The target was the bacterial chemotaxis protein CheW: MTEQHQFCTFFLNDFFFGIDVCHVQEVIRYQEMTCVPLTPPDICGLMNLRGQIVTTIDLRCRLEMGAFSVKSISELEPEQLPYNVVIRTDNEVVSLLVDDIGDILEFTPDNFEPPPATLKGKLCQVLQGAYKVKDGFLLILDTEKVLEAKGGR

The starting minibinder was: GKSKEELIELFEELFESFGLKRFADEVISRLENLDPEEIRKEFMEFLKKLVSLDPKYQPLLEKLKQ

Co-folded model of the target and the binder:
Amino acid sequence: MTEQHQFCTFFLNDFFFGIDVCHVQEVIRYQEMTCVPLTPPDICGLMNLRGQIVTTIDLRCRLEMGAFSVKSISELEPEQLPYNVVIRTDNEVVSLLVDDIGDILEFTPDNFEPPPATLKGKLCQVLQGAYKVKDGFLLILDTEKVLEAKGGR
Amino acid sequence: GKSKEELIELFEELFESFGLKRFADEVISRLENLDPEEIRKEFMEFLKKLVSLDPKYQPLLEKLKQ
């Protein structure tokens, strides 16, 4: 009997990412956030999710792929609004701001590969590995490494 | 009013409550470059917004007003 892993998938620039669904609490559309003064550029702000205060990370900024600014997000058309991928670790619930959501995909562990050798910089530091897909790779994020990363440094 | 050190401690405690302690050193460094009145003003504006987001922060706002 083959065990399959399910991944919540999303897009960030030209990259296709996945996070194991066991680490994903929920996916929600853009909502207004409360800015936290003096935080690094990759901290978007705070949301109240059913009484829980959740910090939102600008994943573009964290991975050195650009940034969403609070002003730019508030000026976007509804169809251009990003999504929140809310992740849960042992100790934290954090939201990751991403460009768009993909389907839930399933893969067997046998198909897991190291990250593509052409990837460099911050991105390769936060990947667990990859799965081949039709037109490229699904890049699997290590959620703890994403939370430990410091964007633009 | 509160001293610069007291304001920094309150800010650090607040950051820990949001799960932002991974960034605490960087934020403290930025706070040390501001004068106490600038820190207080930023903190007051933020706390008013935070109370609107979640009323449980009202006691902290009152503490800063002292």

Every structure and binding effect described here was predicted by computer, not measured.

## Mutant 1

Let's begin in the binder's second helix. With Glu26Tyr, binding was expected to stay level with the current lead, our starting design. Glutamate had rested against the target's Pro40, and the tyrosine ring also reached Leu38 and Thr39. That broader contact brought no clear benefit, so the edit was dropped.

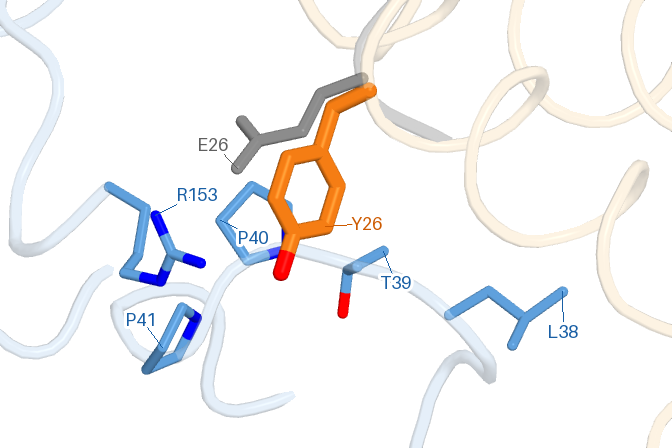
Glu26Tyr beside target Leu38, Thr39 and Pro40, with the old side chain gray, the new one orange and target residues blue. These views use one predicted model apiece and draw its polar contacts as dashes; some don't hold up in repeat predictions, and the text doesn't count them.

## Mutant 2

One turn along, the binder bearing Arg30Val was predicted to engage CheW about as tightly as the current lead. Arginine had hydrogen-bonded to the target backbone at Leu38 and Thr39, while the short valine only grazed Leu38. Those bonds looked dispensable, but with nothing gained, arginine stayed.

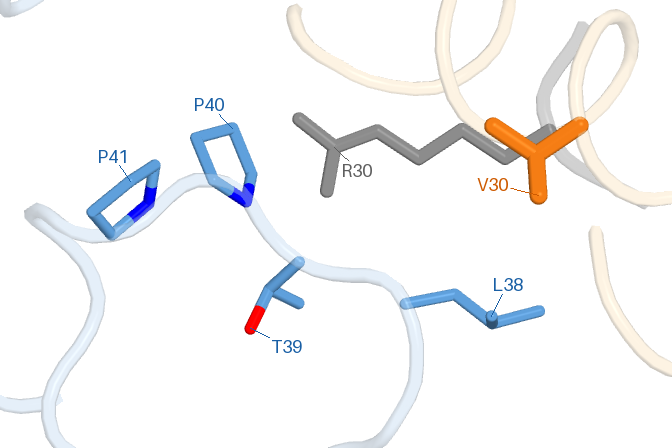
Arg30Val near target Leu38, Thr39 and Pro40.

## Mutant 3

Now to the third helix, where Glu42Arg and Phe46Arg together were expected to weaken the complex greatly. Glu42 had merely brushed target Pro37, but Phe46 had covered Thr34 through Pro37, plus Leu46. The mutant could not be placed reliably and was discarded. A charge on that largely nonpolar patch was a plausible cause, though both edits were suspects.

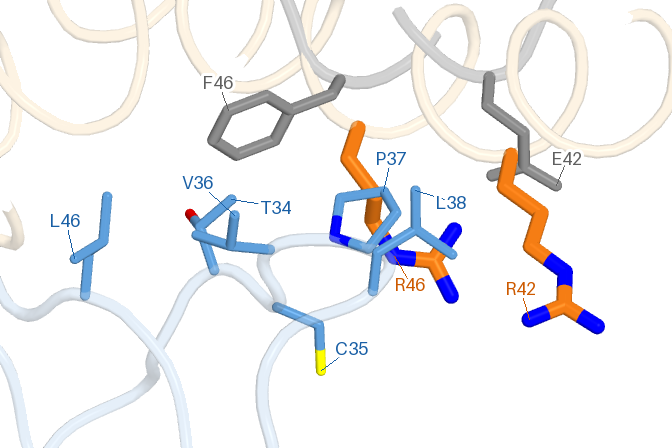
Phe46Arg and Glu42Arg by target residues Thr34 through Leu38, and Leu46.

## Mutant 4

Binding under Phe15Ile, Leu31Phe and Phe46Tyr was predicted to be impaired. Phe15, in the first helix, had lain against target Val36 and Thr39, and Leu31, in the second, against Leu38. Reshaping these side chains while adding a hydroxyl at 46 may have spoiled the fit, but no dependable pose emerged to tell us. None was kept.

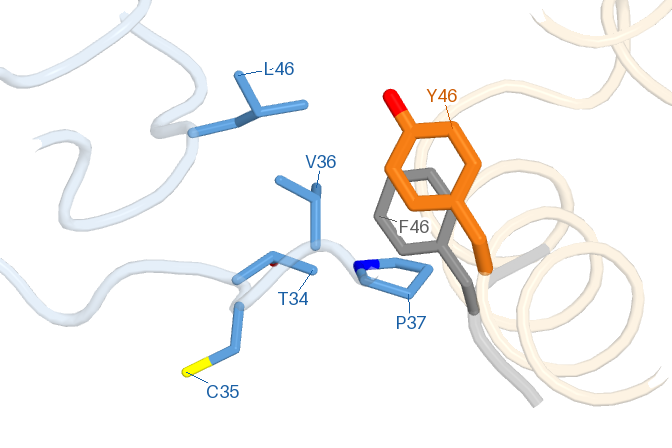
Phe46Tyr by target Thr34 through Pro37, and Leu46.

## Mutant 5

Next to the current lead, the mutant with Phe11Trp and Phe46Met was modelled to bind about equally well. Tryptophan preserved the first helix's contact with target Pro37. Methionine covered less than phenylalanine had, retaining Val36 and Pro37, while binder Arg22 gained a salt bridge to target Glu148. A flexible nonpolar residue thus seemed tolerable at 46, though the lead stood.

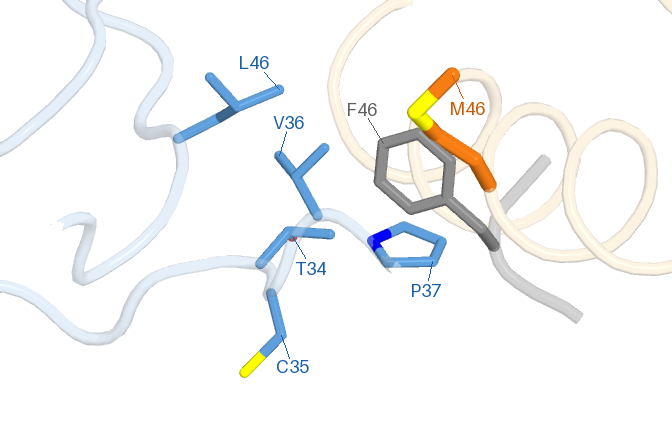
Phe46Met by target Val36, Pro37 and their neighbours.

## Mutant 6

If the binder took on Phe18Ile, its engagement would likely be preserved. This loop phenylalanine had packed against target Leu46 and Ile53, with a backbone hydrogen bond to Thr55. Isoleucine hardly reached any of them. The contacts did not explain why that cost so little, and phenylalanine remained.

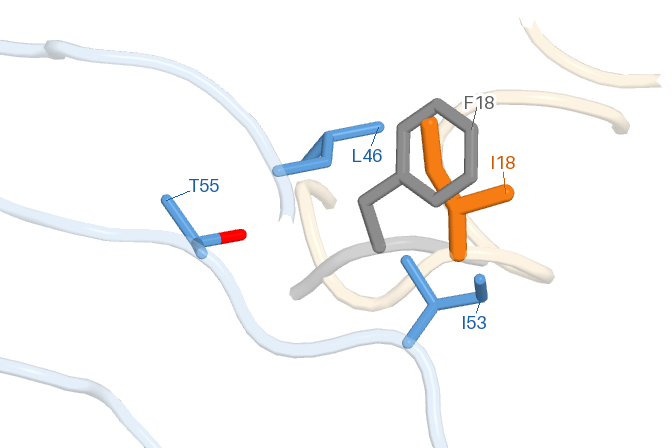
Phe18Ile facing target Leu46, Ile53 and Thr55.

## Mutant 7

With Glu42Leu, Phe46Asn and Leu50Glu, all in the third helix, binding was expected to fall below the current lead's. No trustworthy pose was found, and we leave these edits behind. Phe46 had pressed on target Leu46 and Leu50 had skimmed it, so polar replacements probably suited that surface poorly, although no edit was isolated.

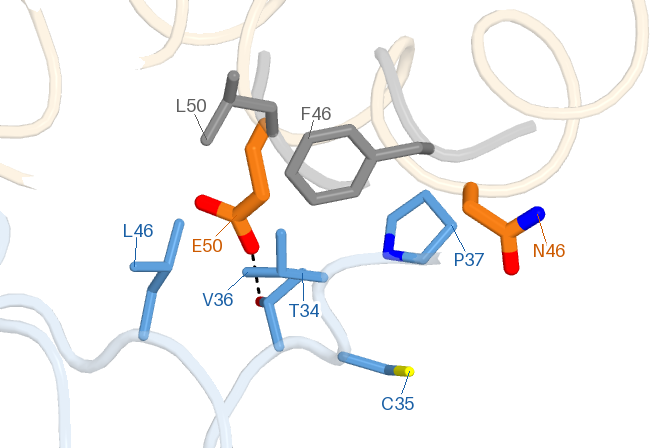
Phe46Asn and Leu50Glu near target Thr34 through Pro37, and Leu46.

## Mutant 8

The binder bearing Phe46Arg alone was predicted to hold CheW less tightly than the current lead. Again its placement was uncertain, and this time we can blame one edit. Arginine's charged tip presumably could not replace a ring against target Val36, Pro37 and Leu46. Phenylalanine stayed.

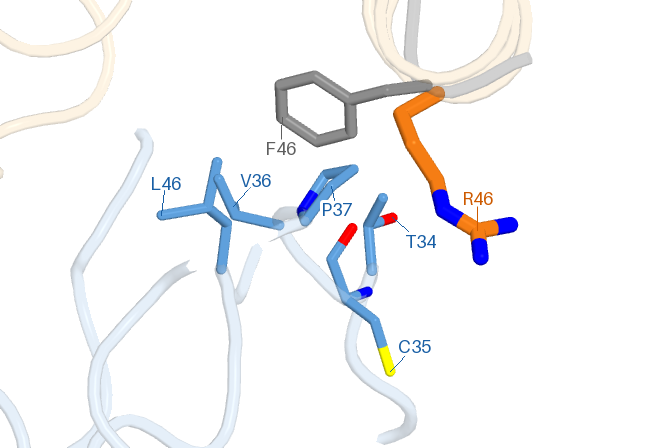
Phe46Arg by target Val36, Pro37 and Leu46.

## Mutant 9

Arg22Met, in the loop before the second helix, was expected to leave the complex essentially unchanged. Arginine had formed salt bridges with target Glu92 and Glu144 and touched Leu147, whereas neutral methionine leaned on Glu148. Perhaps water competed for those charges, making their pairing worth little. The edit was not adopted.

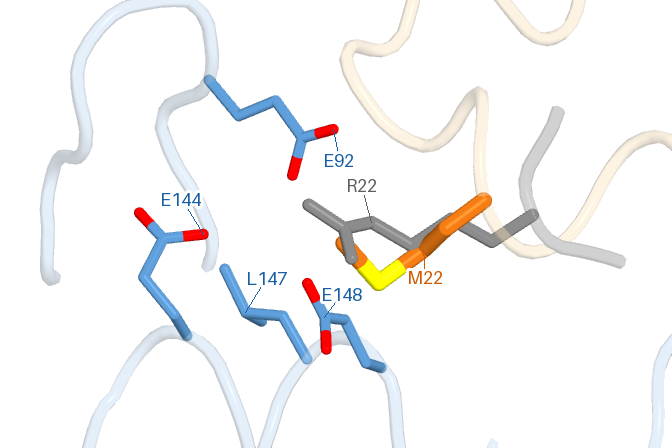
Arg22Met among target Glu92, Glu144, Leu147 and Glu148.

## Mutant 10

Under Glu42Lys and Tyr57Phe, predicted binding was preserved. Lysine gave up glutamate's faint contact with target Pro37. In the fourth helix, phenylalanine settled against target Ile53, which tyrosine had only brushed. Both positions looked peripheral, and the lead was retained.

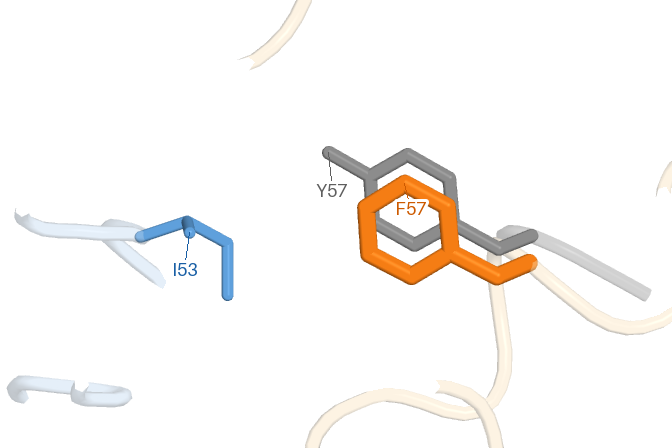
Tyr57Phe beside target Ile53.

## Mutant 11

Compared with the current lead, the mutant carrying Phe11Asn, Phe15Val and Lys49Arg was predicted to bind worse, and it yielded no convincing pose. Lys49, in the third helix, had scarcely met target Thr34, while the two rings had covered Val36, Pro37 and Thr39. Losing that nonpolar bulk may have hurt the interface or the binder's own fold. All three were set aside.

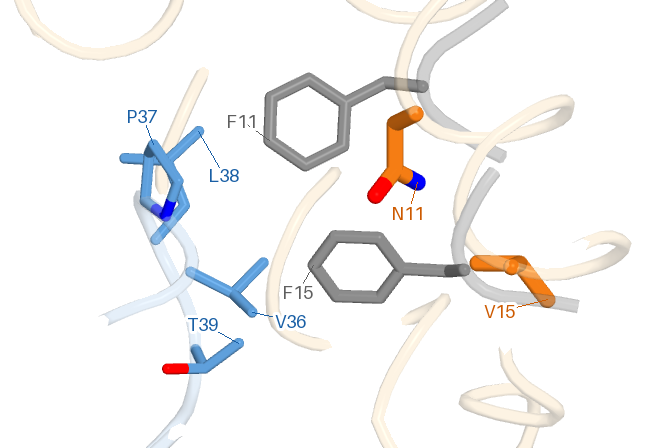
Phe15Val and Phe11Asn near target Val36 through Thr39.

## Mutant 12

Given Glu26Gln and Leu50Arg, the binder's engagement would likely be impaired. There was no reliable pose to inspect, and neither edit was kept. Position 26, over target Pro40, had already tolerated tyrosine, so suspicion fell on 50. As in mutant 7, a charge had replaced a leucine near target Leu46.

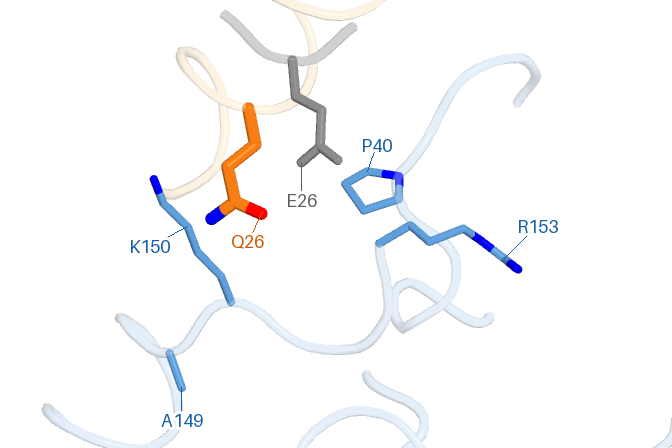
Glu26Gln near target Pro40, Ala149, Lys150 and Arg153.

## Mutant 13

With Glu26Ile and Leu53Tyr, binding was expected to increase over the current lead. Isoleucine offered target Pro40 a nonpolar partner. In the third helix, tyrosine traded leucine's Leu46 contact and backbone bond to Asn48 for packing and a hydrogen bond with target Thr34, still touching Asn48 and Ile53. Binder Phe43 also gained target Leu38. We cannot divide the credit, but the pair became the current lead.

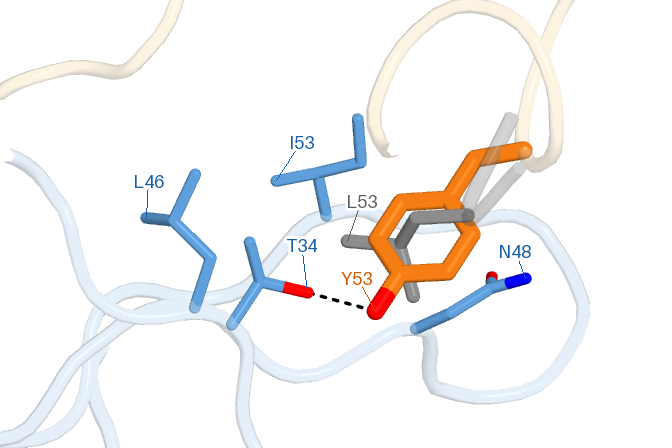
Leu53Tyr among target Thr34, Leu46, Asn48 and Ile53.

## Mutant 14

The binder bearing Leu20Gln was predicted to engage CheW more tightly than the current lead. Both loop side chains packed on target Thr55, and nearby binder Phe23 picked up target Thr39. An amide might suit a threonine neighbour, but no new hydrogen bond appeared, so the contacts hardly explained the gain. Gln20 was carried forward.

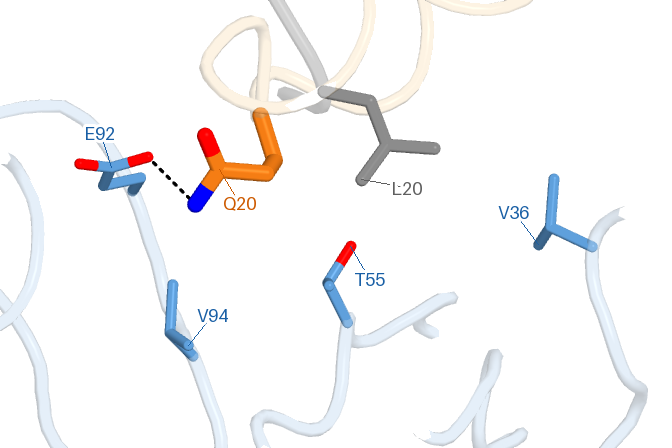
Leu20Gln near target Val36, Thr55, Glu92 and Val94.

## Mutant 15

Together, Phe15Asn, Gln20Arg and Arg30Glu were expected to weaken the complex sharply. Position 15 let go of target Val36, position 20 left Thr55, and Glu30 lost arginine's bonds to the Leu38 and Thr39 backbone. Binder Phe23 also slipped off target Pro40. Since Arg30 had seemed dispensable earlier, the other edits or the charge reversal were likelier causes. The lead held.

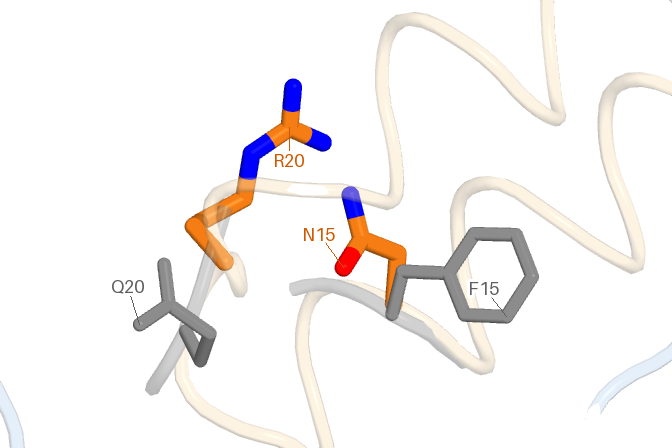
Gln20Arg and Phe15Asn, with the old binder laid onto the new pose and no target residue close enough to draw.

## Mutant 16

Binding under Ile26Tyr, Tyr53Leu and Leu60Tyr was predicted to improve. Tyr26 spread from target Pro40 onto Leu38 and Thr39. The restored Leu53 gave up Thr34 but packed along Leu46, Met47, Asn48 and Ile53, regaining its backbone bond to Asn48. Some contacts faded, including binder Leu31's with target Leu38. Position 60, in the fourth helix, made no lasting target contact either way. Tyr26 alone had been neutral, so the gain may have depended on the combination. This became the current lead.

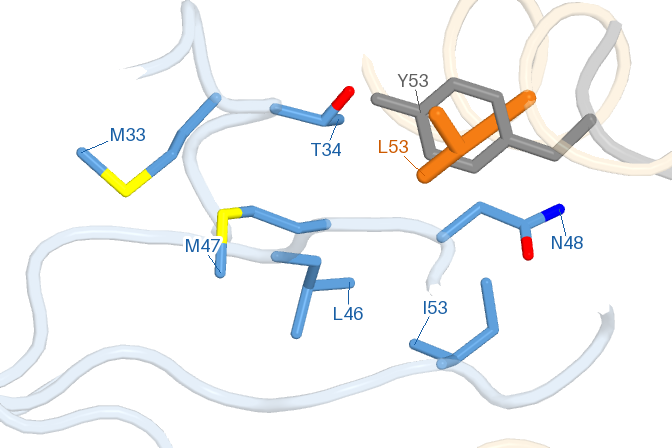
Tyr53Leu among target Thr34, Leu46, Met47, Asn48 and Ile53.

## Mutant 17

Next to the current lead, Arg22Phe was modelled to bind about equally well. By now arginine was hydrogen-bonding to the target's Leu147 backbone. Phenylalanine instead nestled among Thr55, Ile57, Glu92, Val94 and Leu147, while binder Leu53 lost target Leu46. The changes may have cancelled, and arginine stayed.

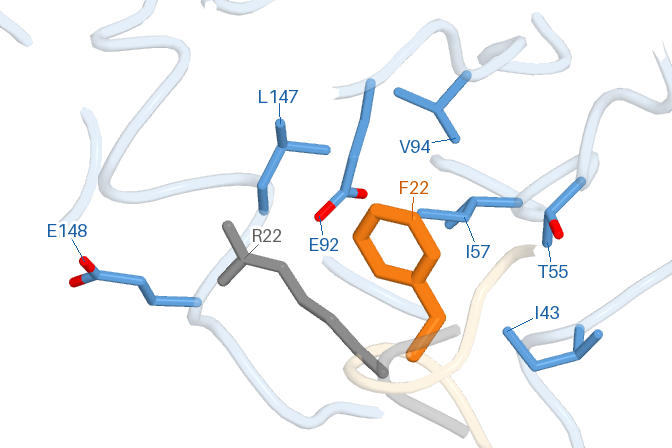
Arg22Phe among target Thr55, Ile57, Glu92, Val94 and Leu147.

## Mutant 18

If the binder took on Phe11Tyr, its engagement would likely suffer. Phe11 no longer held a stable target contact, and tyrosine just grazed Pro37. Binder residues 22, 23 and 31 gained contacts, but Phe43 lost target Pro37 and Leu38, and Arg30 lost its bond to Leu38. The hydroxyl may have shifted the packing indirectly. The edit was rejected.

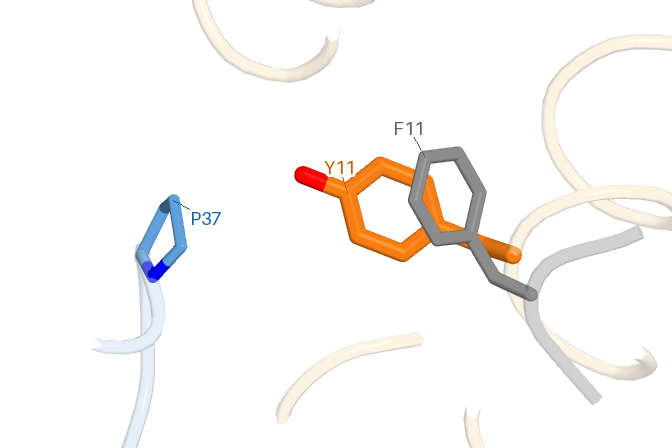
Phe11Tyr near target Pro37.

## What CheW asked of a binder

The best design was mutant 16, carrying Leu20Gln, Glu26Tyr and Leu60Tyr relative to the start. It had a confidently modelled interface and was predicted to bind far better than the starting binder: GKSKEELIELFEELFESFGQKRFADYVISRLENLDPEEIRKEFMEFLKKLVSLDPKYQPYLEKLKQ

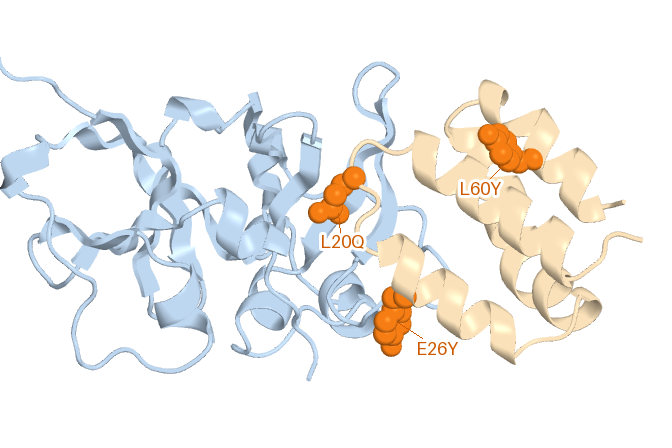
The final complex, with the target pale blue, the binder pale orange and side chains that differ from the start as orange spheres.

So what should we take home? The predictions favored nonpolar cover for the target's Thr34 to Pro40 stretch and neighbouring Leu46 and Ile53. Binder position 46 was central, accepting phenylalanine or, in a paired edit, methionine. Phe15, Phe23, Tyr26, Val27 and Phe43 supplied further packing along that stretch. Phe18 and Leu53 met the target's strands, although isoleucine served at 18 and tyrosine at 53. Neutral glutamine was preferred to leucine at 20, beside target Thr55.

The arginines at 22 and 30 looked replaceable, and extra contacts alone did not ensure better predicted binding. The predictions argued against arginine at 46 and, in the improved design, tyrosine at 11. More tentatively, because those edits came in groups, they discouraged a charge at 20 or 50 and smaller side chains at 15.